Researcher: The binder covers a mostly helical surface, plus a loop at the end of the chain, on a Streptomyces carboxymuconolactone decarboxylase family protein.

The target: MIELVQIRASRLNGCAYCLHMHTTDARKAGENEERLHMVQAWHDATHFCTPSEQAALALTEAITQITDGVPDDVFNRATEHFEDTGLAQLISVILTINTWNRIAITTAKIAGTDERH

The starting 90-residue minibinder: GNVEVYKKDGKYVMEATSIYKAKFAIIVSDIAKNHARLVASVLGVKVEITSSAKFFKDKNGEDVARIVLRISNIDSEEAAEFLKEAFKGF

Predicted structure:
């Protein structure tokens, strides 16, 4: 789930470095390739995501594209799937990936050029 | 970036390594240290935070810096692992 959240935010922000890193890490962790492709289109690919993953992705989109706020139905959906501690962790993950997306974009960081093993 | 946790002198160290364009090396180092201070404050832990940079040309001829952020003197493995997760995107 955390990798799907990080991939979705990175795709929305257009962060090539973060998108490459998190899709690579998800594949190494055994994530299904088809699911990785469907994250960007999850609204019409619900069979690829659990209800809790869908709630997390909806919240990720609203927090990443924050201009119109987080709609009540998006937030309430998240509260149906995540208890207070888990919801705070999810929101913290969303904020953290958005931070690294923005640092990487601001500094024109090129995908795949870091020394990862 | 590459992020690891290890033990030194009975306390934990988190090291994050990444490569940025050379012209941004100073500002990225400062951003990373500031972010580390904020995260440590949230965790209620007192840590030591340092960074270093080594400048070189990458395989494409770009001027880059390998930046190492080091958070040391961490009292618990749980705090060190939290910092590792928080800095994966470095």
């Amino acid at each position: 789930m955390i990798e799907l959240v990080q991939i979705r935010a990175s795709r929305l922000n257009g962060c090539a470095y973060c998108l490459h890193m998190h899709t690579t890490d998800a594949r190494k962790a055994g994530e299904n390739e088809e699911r990785l492709h469907m994250v960007q289109a999850w609204h019409d690919a619900t069979h690829f995501c659990t209800p809790s993953e869908q709630a997390a992705l909806a919240l990720t989109e609203a927090i990443t594209q924050i201009t119109d706020g987080v709609p009540d139905d998006v937030f309430n959906r998240a509260t149906e799937h995540f208890e207070d501690t888990g919801l705070a962790q999810l929101i913290s993950v969303i904020l953290t990936i958005n931070t690294w997306n923005r640092i990487a974009i601001t500094t024109a960081k090129i995908a795949g050029t870091d020394e990862r093993h | 970036g590459n992020v690891e946790v290890y033990k030194k002198d009975g306390k934990y160290v988190m090291e994050a390594t990444s490569i940025y364009k050379a012209k941004f090396a100073i500002i990225v180092s400062d951003i990373a240290k500031n972010h580390a201070r904020l995260v440590a404050s949230v965790l209620g832990v007192k840590v030591e935070i340092t960074s270093s940079a080594k400048f070189f040309k990458d395989k494409n001829g770009e001027d880059v810096a390998r930046i190492v952020l080091r958070i040391s003197n961490i009292d618990s493995e749980e705090a060190a692992e939290f910092l590792k997760e928080a800095f994966k995107g470095f």

Modeller: All structures and binding outcomes here are computed estimates, not measurements. Each variant adds binder mutations to the best design so far, the reference, and is compared with it.

Researcher: Binder Ser18 hydrogen-bonds to target Lys109, and binder Phe24 rests on target Thr107. Which way do Ser18 to His and Phe24 to Ser together shift affinity?

Modeller: Sharply downward, in the prediction. No reliable bound arrangement emerges. Losing the aromatic ring may matter, but this variant cannot separate the mutations.

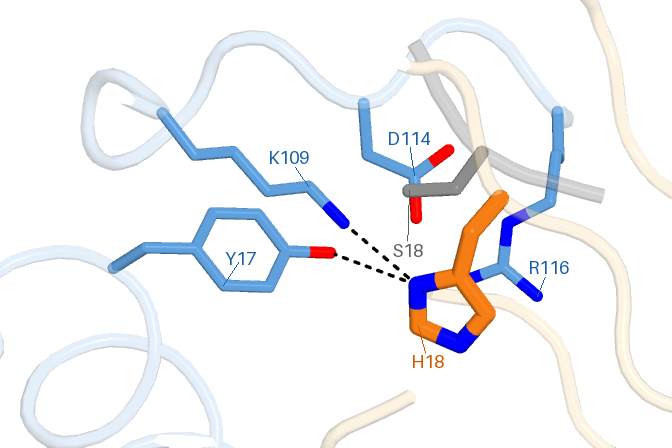
Ser18 to His, old side chain gray and new orange, with target Tyr17, Lys109, Asp114 and Arg116 in blue. In every panel, a dashed line is a polar contact in that particular model; the description keeps to bonds found in a majority of the models.

Researcher: Binder Phe90 lies against target Trp100, and its backbone hydrogen-bonds to target Tyr17. Does Phe90 to Asp raise, lower or preserve binding?

Modeller: It greatly lowers predicted binding, and the binder cannot be placed with confidence. A carboxylate probably suits the tryptophan's largely nonpolar surface poorly.

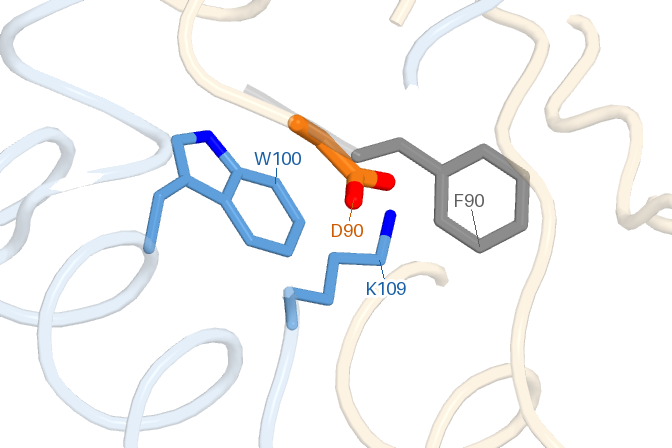
Phe90 to Asp, with target Trp100 and Lys109.

Researcher: Should Ser18 to His alone, at the hydrogen bond to target Lys109, be avoided?

Modeller: Yes, modelled binding drops. Histidine keeps that bond and adds target Tyr17 and Asp114 as partners, but binder Gly1 and Phe90 lose their backbone bonds to Tyr17. The ring may displace both chain ends.

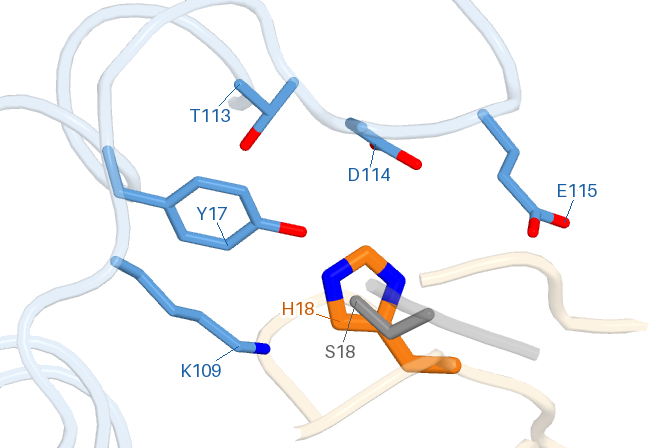
Ser18 to His, with target Tyr17, Lys109 and Asp114.

Researcher: Binder Val28 touches target Thr107. Where does Val28 to Tyr take affinity?

Modeller: Far downward, by the computation, with no dependable binding geometry. Tyrosine is probably too large for the space between the helices.

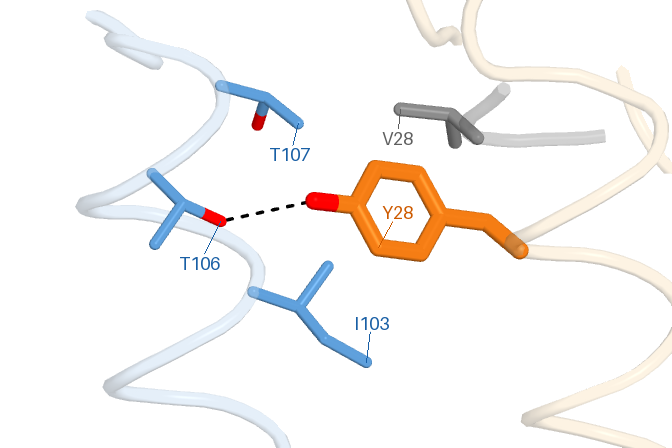
Val28 to Tyr, with target Ile103, Thr106 and Thr107.

Researcher: Binder Asn2 only grazes target Glu115, Arg116 and His117. What does Asn2 to Val do to binding?

Modeller: It preserves predicted binding, and the reference stays. Valine still brushes target Glu115 and Arg116, so neither side chain seems to contribute much.

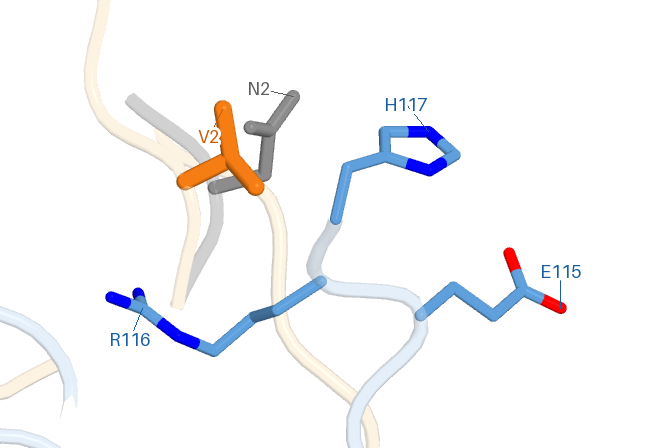
Asn2 to Val, with target Glu115, Arg116 and His117.

Researcher: Through their backbones, binder Gly1 bonds to target Tyr17 and Arg116, and binder Ala86 to target Trp100. Should Gly1 to Asn with Ala86 to Trp be avoided?

Modeller: Not necessarily; the pair is predicted to be neutral, though it is not kept. The asparagine's backbone trades target Arg116 for Asp114, and the tryptophan reaches target Thr96. Losses elsewhere, including binder Ile19's backbone bond to target Lys109, may offset the gains.

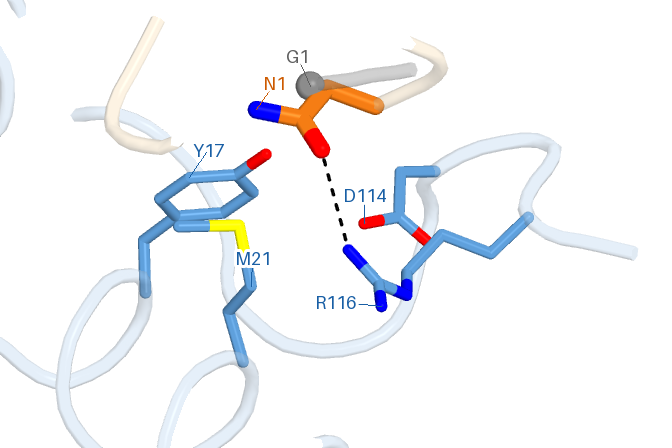
Gly1 to Asn, with target Tyr17, Asp114 and Arg116.

Researcher: Back at binder Phe90, against target Trp100, which way does Phe90 to Ile move affinity?

Modeller: Upward, the prediction says, and this becomes the reference. Isoleucine keeps the same contacts, while binder Tyr20 gains packing against target Ile103 and Thr107, and binder Val28 against Ile103. A compact, branched side chain may let the neighbouring surface settle closer.

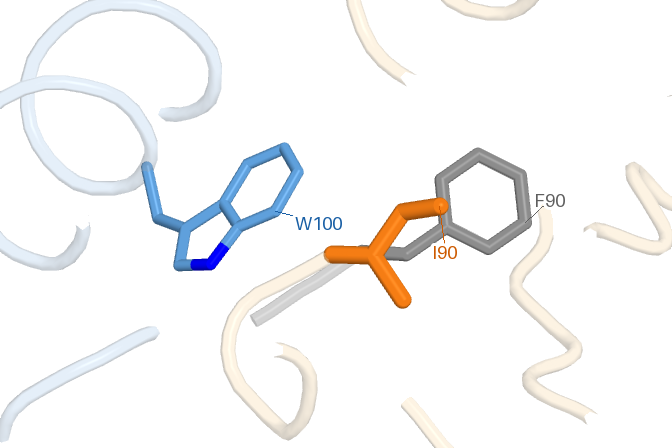
Phe90 to Ile, with target Trp100.

Researcher: Consider Ser18 to Arg, again replacing the serine bonded to target Lys109. How does binding respond?

Modeller: Computed binding falls. Arginine bonds to target Tyr17 instead, and binder Gly1 loses its own bond there. As with histidine, crowding is plausible.

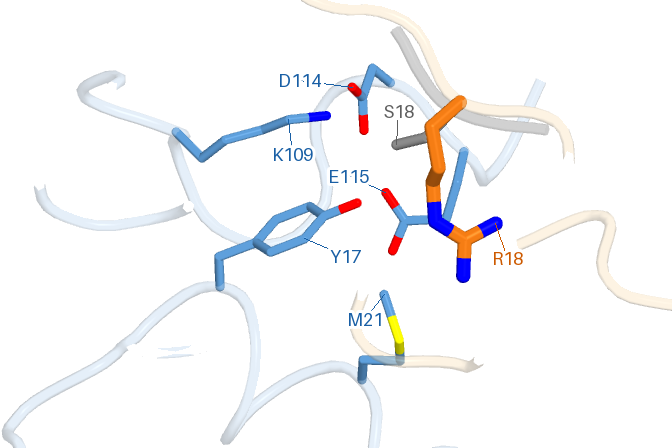
Ser18 to Arg, with target Tyr17, Lys109 and Asp114.

Researcher: Binder Ile90 now sits against target Trp100. Is Ile90 to Met one to avoid?

Modeller: Yes, expected binding drops steeply. Methionine keeps the local contacts, but the packing gained by binder Tyr20 and Val28 disappears. Shape apparently matters here as well as hydrophobicity.

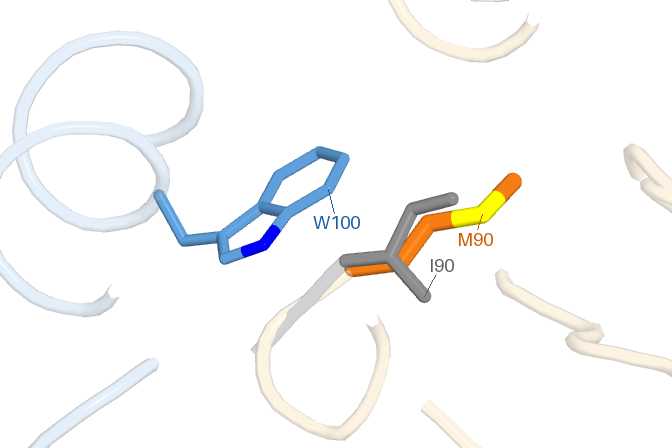
Ile90 to Met, with target Trp100.

Researcher: Binder Glu85 lies near target Glu3, another negative charge. Predict the direction for Glu85 to Gln.

Modeller: Upward; modelled affinity rises, and the mutation joins the reference. Glutamine hydrogen-bonds to target Glu3 and Gln6 and touches target Ile2. The amide likely removes repulsion while supplying a hydrogen-bond donor.

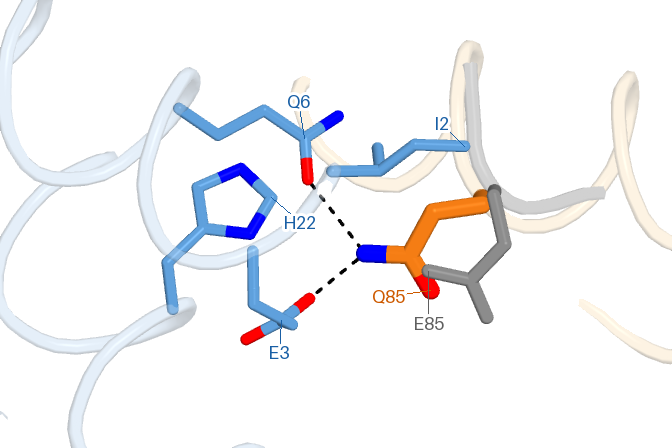
Glu85 to Gln, with target Ile2, Glu3 and Gln6.

Researcher: Binder Phe24 leans on target Thr107. Does Phe24 to His strengthen, weaken or preserve binding?

Modeller: It greatly weakens predicted binding. Histidine still meets that threonine, but binder Gln85 loses a bond to target Gln6, and binder Lys88 leaves target Met21. A more polar ring may seat the whole binder differently.

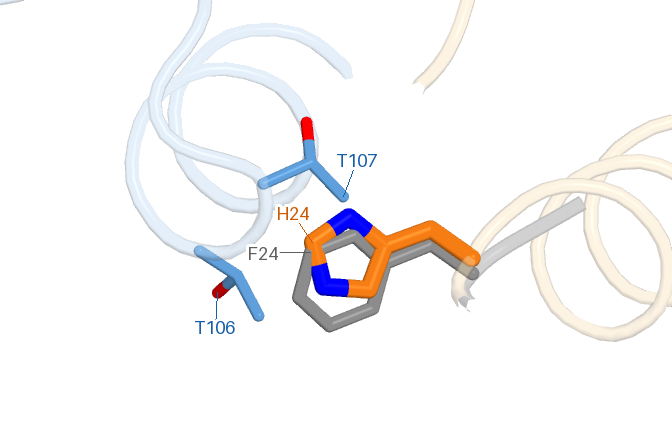
Phe24 to His, with target Thr106 and Thr107.

Researcher: Binder Lys88 touches target Met21 and His22 and forms a salt bridge with target Asp25, though it lies near the target's positive Arg116. Should Lys88 to Trp be avoided?

Modeller: Yes, computed binding falls a long way. Tryptophan exchanges those partners for target Ile2, and binder Tyr20 and Val28 lose packing. The salt bridge probably outweighs the nearby repulsion.

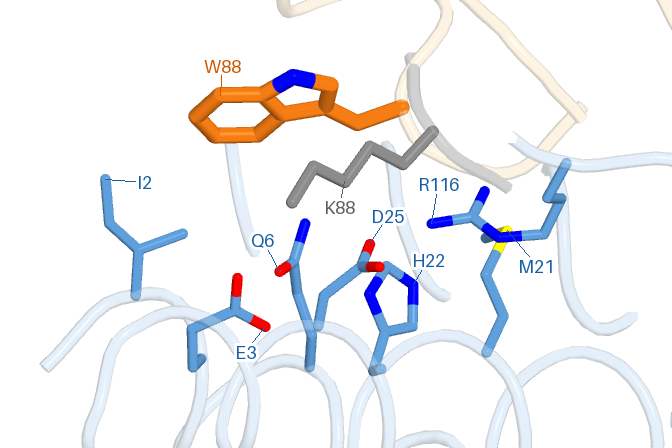
Lys88 to Trp, with target Ile2, Met21, His22 and Asp25.

Researcher: Binder Ile19 contacts target Glu115, and its backbone bonds to target Lys109. Which way does Ile19 to Asn shift affinity?

Modeller: Neither way; predicted affinity is about unchanged, so isoleucine stays. The backbone bond survives, while the packing and binder Arg66's salt bridge with target Glu115 go, suggesting that both are dispensable.

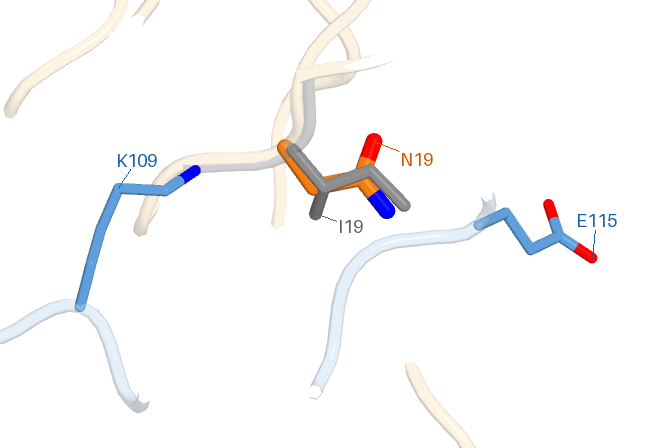
Ile19 to Asn, with target Lys109 and Glu115.

Researcher: Binder Leu38 has no consistent contact with the target. What does Leu38 to Phe do to binding?

Modeller: It raises modelled binding and is carried forward. The ring meets target Ser92, probably spanning a gap that leucine leaves open.

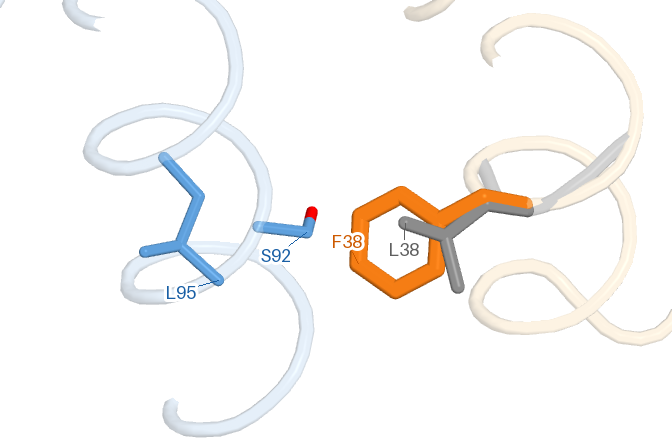
Leu38 to Phe, with target Ser92 and Leu95.

Researcher: Binder Gly89, in the loop that ends the chain, only skims target Tyr17, Cys18, Met21 and Trp100. Should Gly89 to Pro be avoided?

Modeller: Yes, predicted binding drops. Proline settles against target Met21, His22 and Trp100, while binder Lys88 leaves His22 and gains a salt bridge with target Glu3. Despite the added contacts, the rigid ring may prevent a backbone turn that glycine allows.

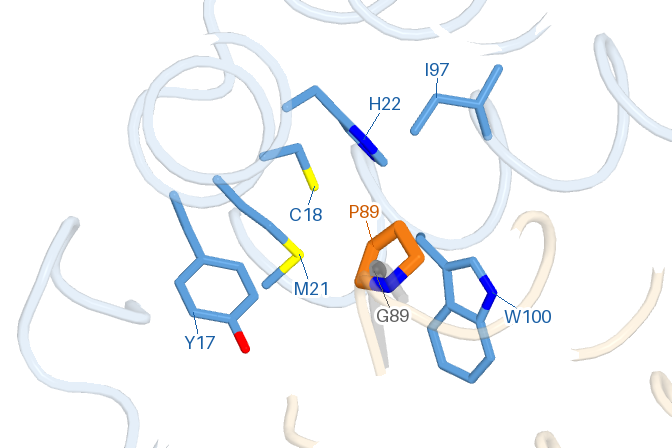
Gly89 to Pro, with target Met21, His22 and Trp100.

Researcher: Binder Lys33 makes no lasting target contact, while binder His35 now hydrogen-bonds to target Thr96 and packs against it and Thr99. Which way do Lys33 to Glu and His35 to Glu together move affinity?

Modeller: Upward, by the computation, and both enter the reference. Binder Glu33 still lacks a partner, binder Glu35 keeps histidine's contacts, and binder Phe38 gains target Leu95. Glutamate may accept the threonine's hydrogen bond better, but neither mutation can be credited alone.

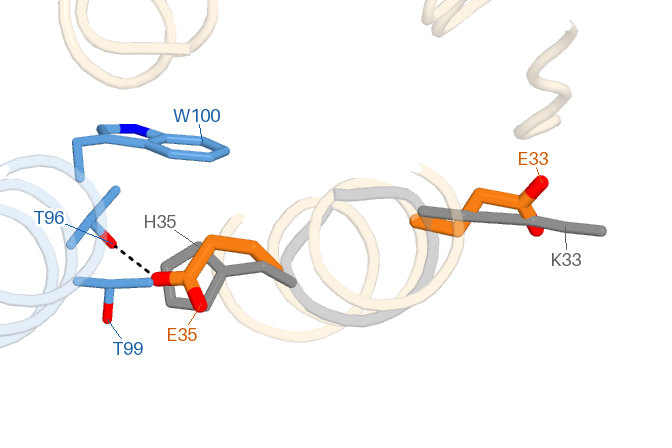
His35 to Glu and Lys33 to Glu, with target Thr96, Thr99 and Trp100.

Researcher: Binder Phe87, on the second helix, rests against target Trp100. Does Phe87 to Tyr raise, lower or preserve binding?

Modeller: It lowers expected binding. Tyrosine meets the same tryptophan, so the contacts do not explain the drop. Its hydroxyl may be costly to bury.

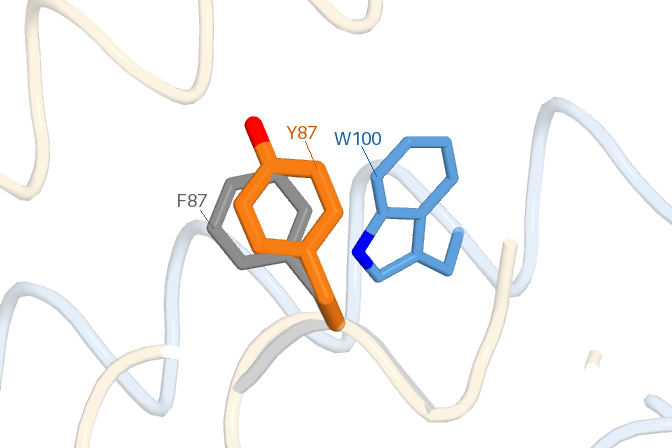
Phe87 to Tyr, with target Trp100.

Researcher: Binder Ser18 now hydrogen-bonds to both target Tyr17 and Lys109. Should Ser18 to Tyr be avoided?

Modeller: Yes, modelled binding drops sharply. Tyrosine loses both bonds and merely brushes target Trp100, and binder Gly1 loses its bond to target Tyr17. Histidine, arginine and tyrosine all fare worse than serine, suggesting room for only a small side chain.

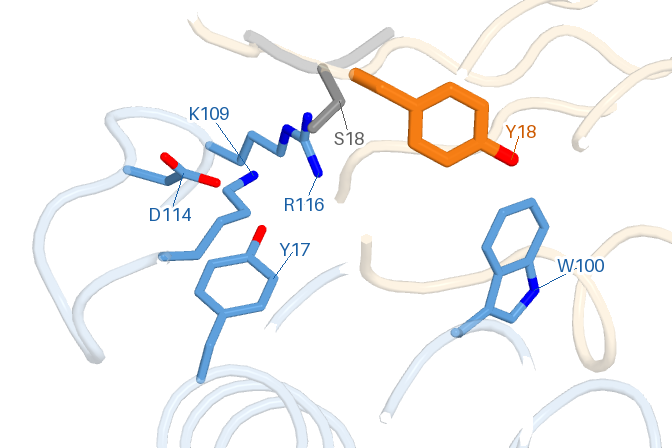
Ser18 to Tyr, with target Tyr17, Trp100 and Lys109.

Researcher: Binder Ile19 still touches target Glu115, with its backbone bonded to target Lys109. Predict the direction for Ile19 to Glu.

Modeller: Neither; computed affinity is about the same, and the reference stays. Glutamate loses the packing but keeps the backbone bond. As with asparagine, the backbone seems to matter more than the side chain.

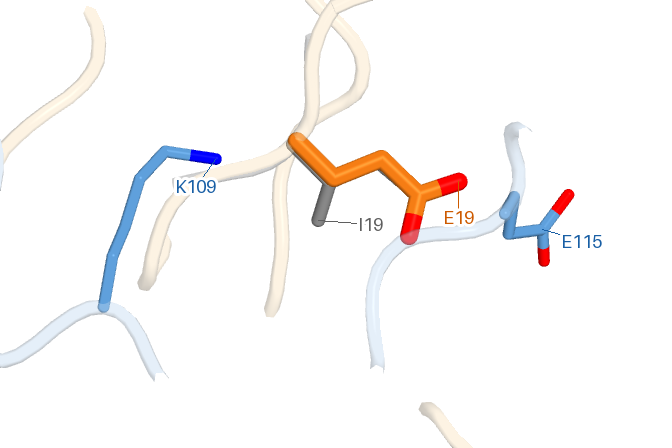
Ile19 to Glu, with target Lys109 and Glu115.

Researcher: Which design comes out best overall?

Modeller: The one carrying Phe90 to Ile, Glu85 to Gln, Leu38 to Phe, Lys33 to Glu and His35 to Glu. It is predicted to bind far better than the starting design, with a confidently modelled interface.

Its sequence: GNVEVYKKDGKYVMEATSIYKAKFAIIVSDIAENEARFVASVLGVKVEITSSAKFFKDKNGEDVARIVLRISNIDSEEAAEFLKQAFKGI

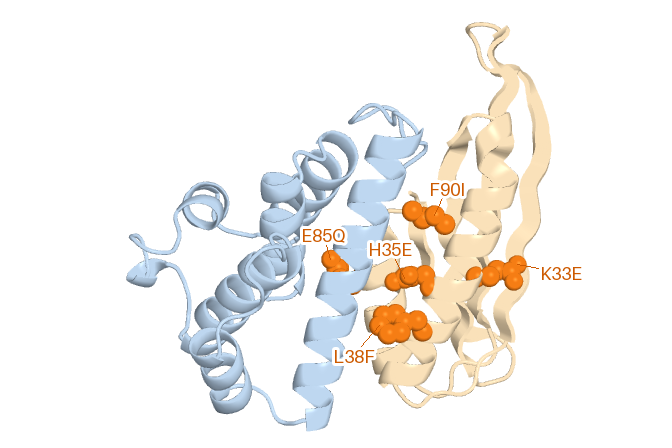
The final complex, target pale blue and binder pale orange, with the side chains that differ from the start as orange spheres.

Researcher: What does this target want from a binder?

Modeller: The predictions favor well-fitted nonpolar side chains along the target helix bearing Trp100. Binder Phe87 and Ile90 meet that tryptophan, binder Tyr20 and Phe24 cover target Ile103 and Thr107 between them, and binder Phe38 reaches target Ser92 and Leu95. Around these, the predictions favor matched polar partners: a small hydrogen-bonding serine at binder position 18, a neutral amide at 85 beside target Glu3 and Gln6, and lysine at 88 facing target Asp25. Glutamates at binder positions 33 and 35 are supported only as a pair, while positions 2 and 19 tolerate the substitutions tried.

They disfavor bulk at binder positions 18 and 28, added polarity at 24 and 87, tryptophan at 88, proline at 89, and either aspartate or methionine at 90.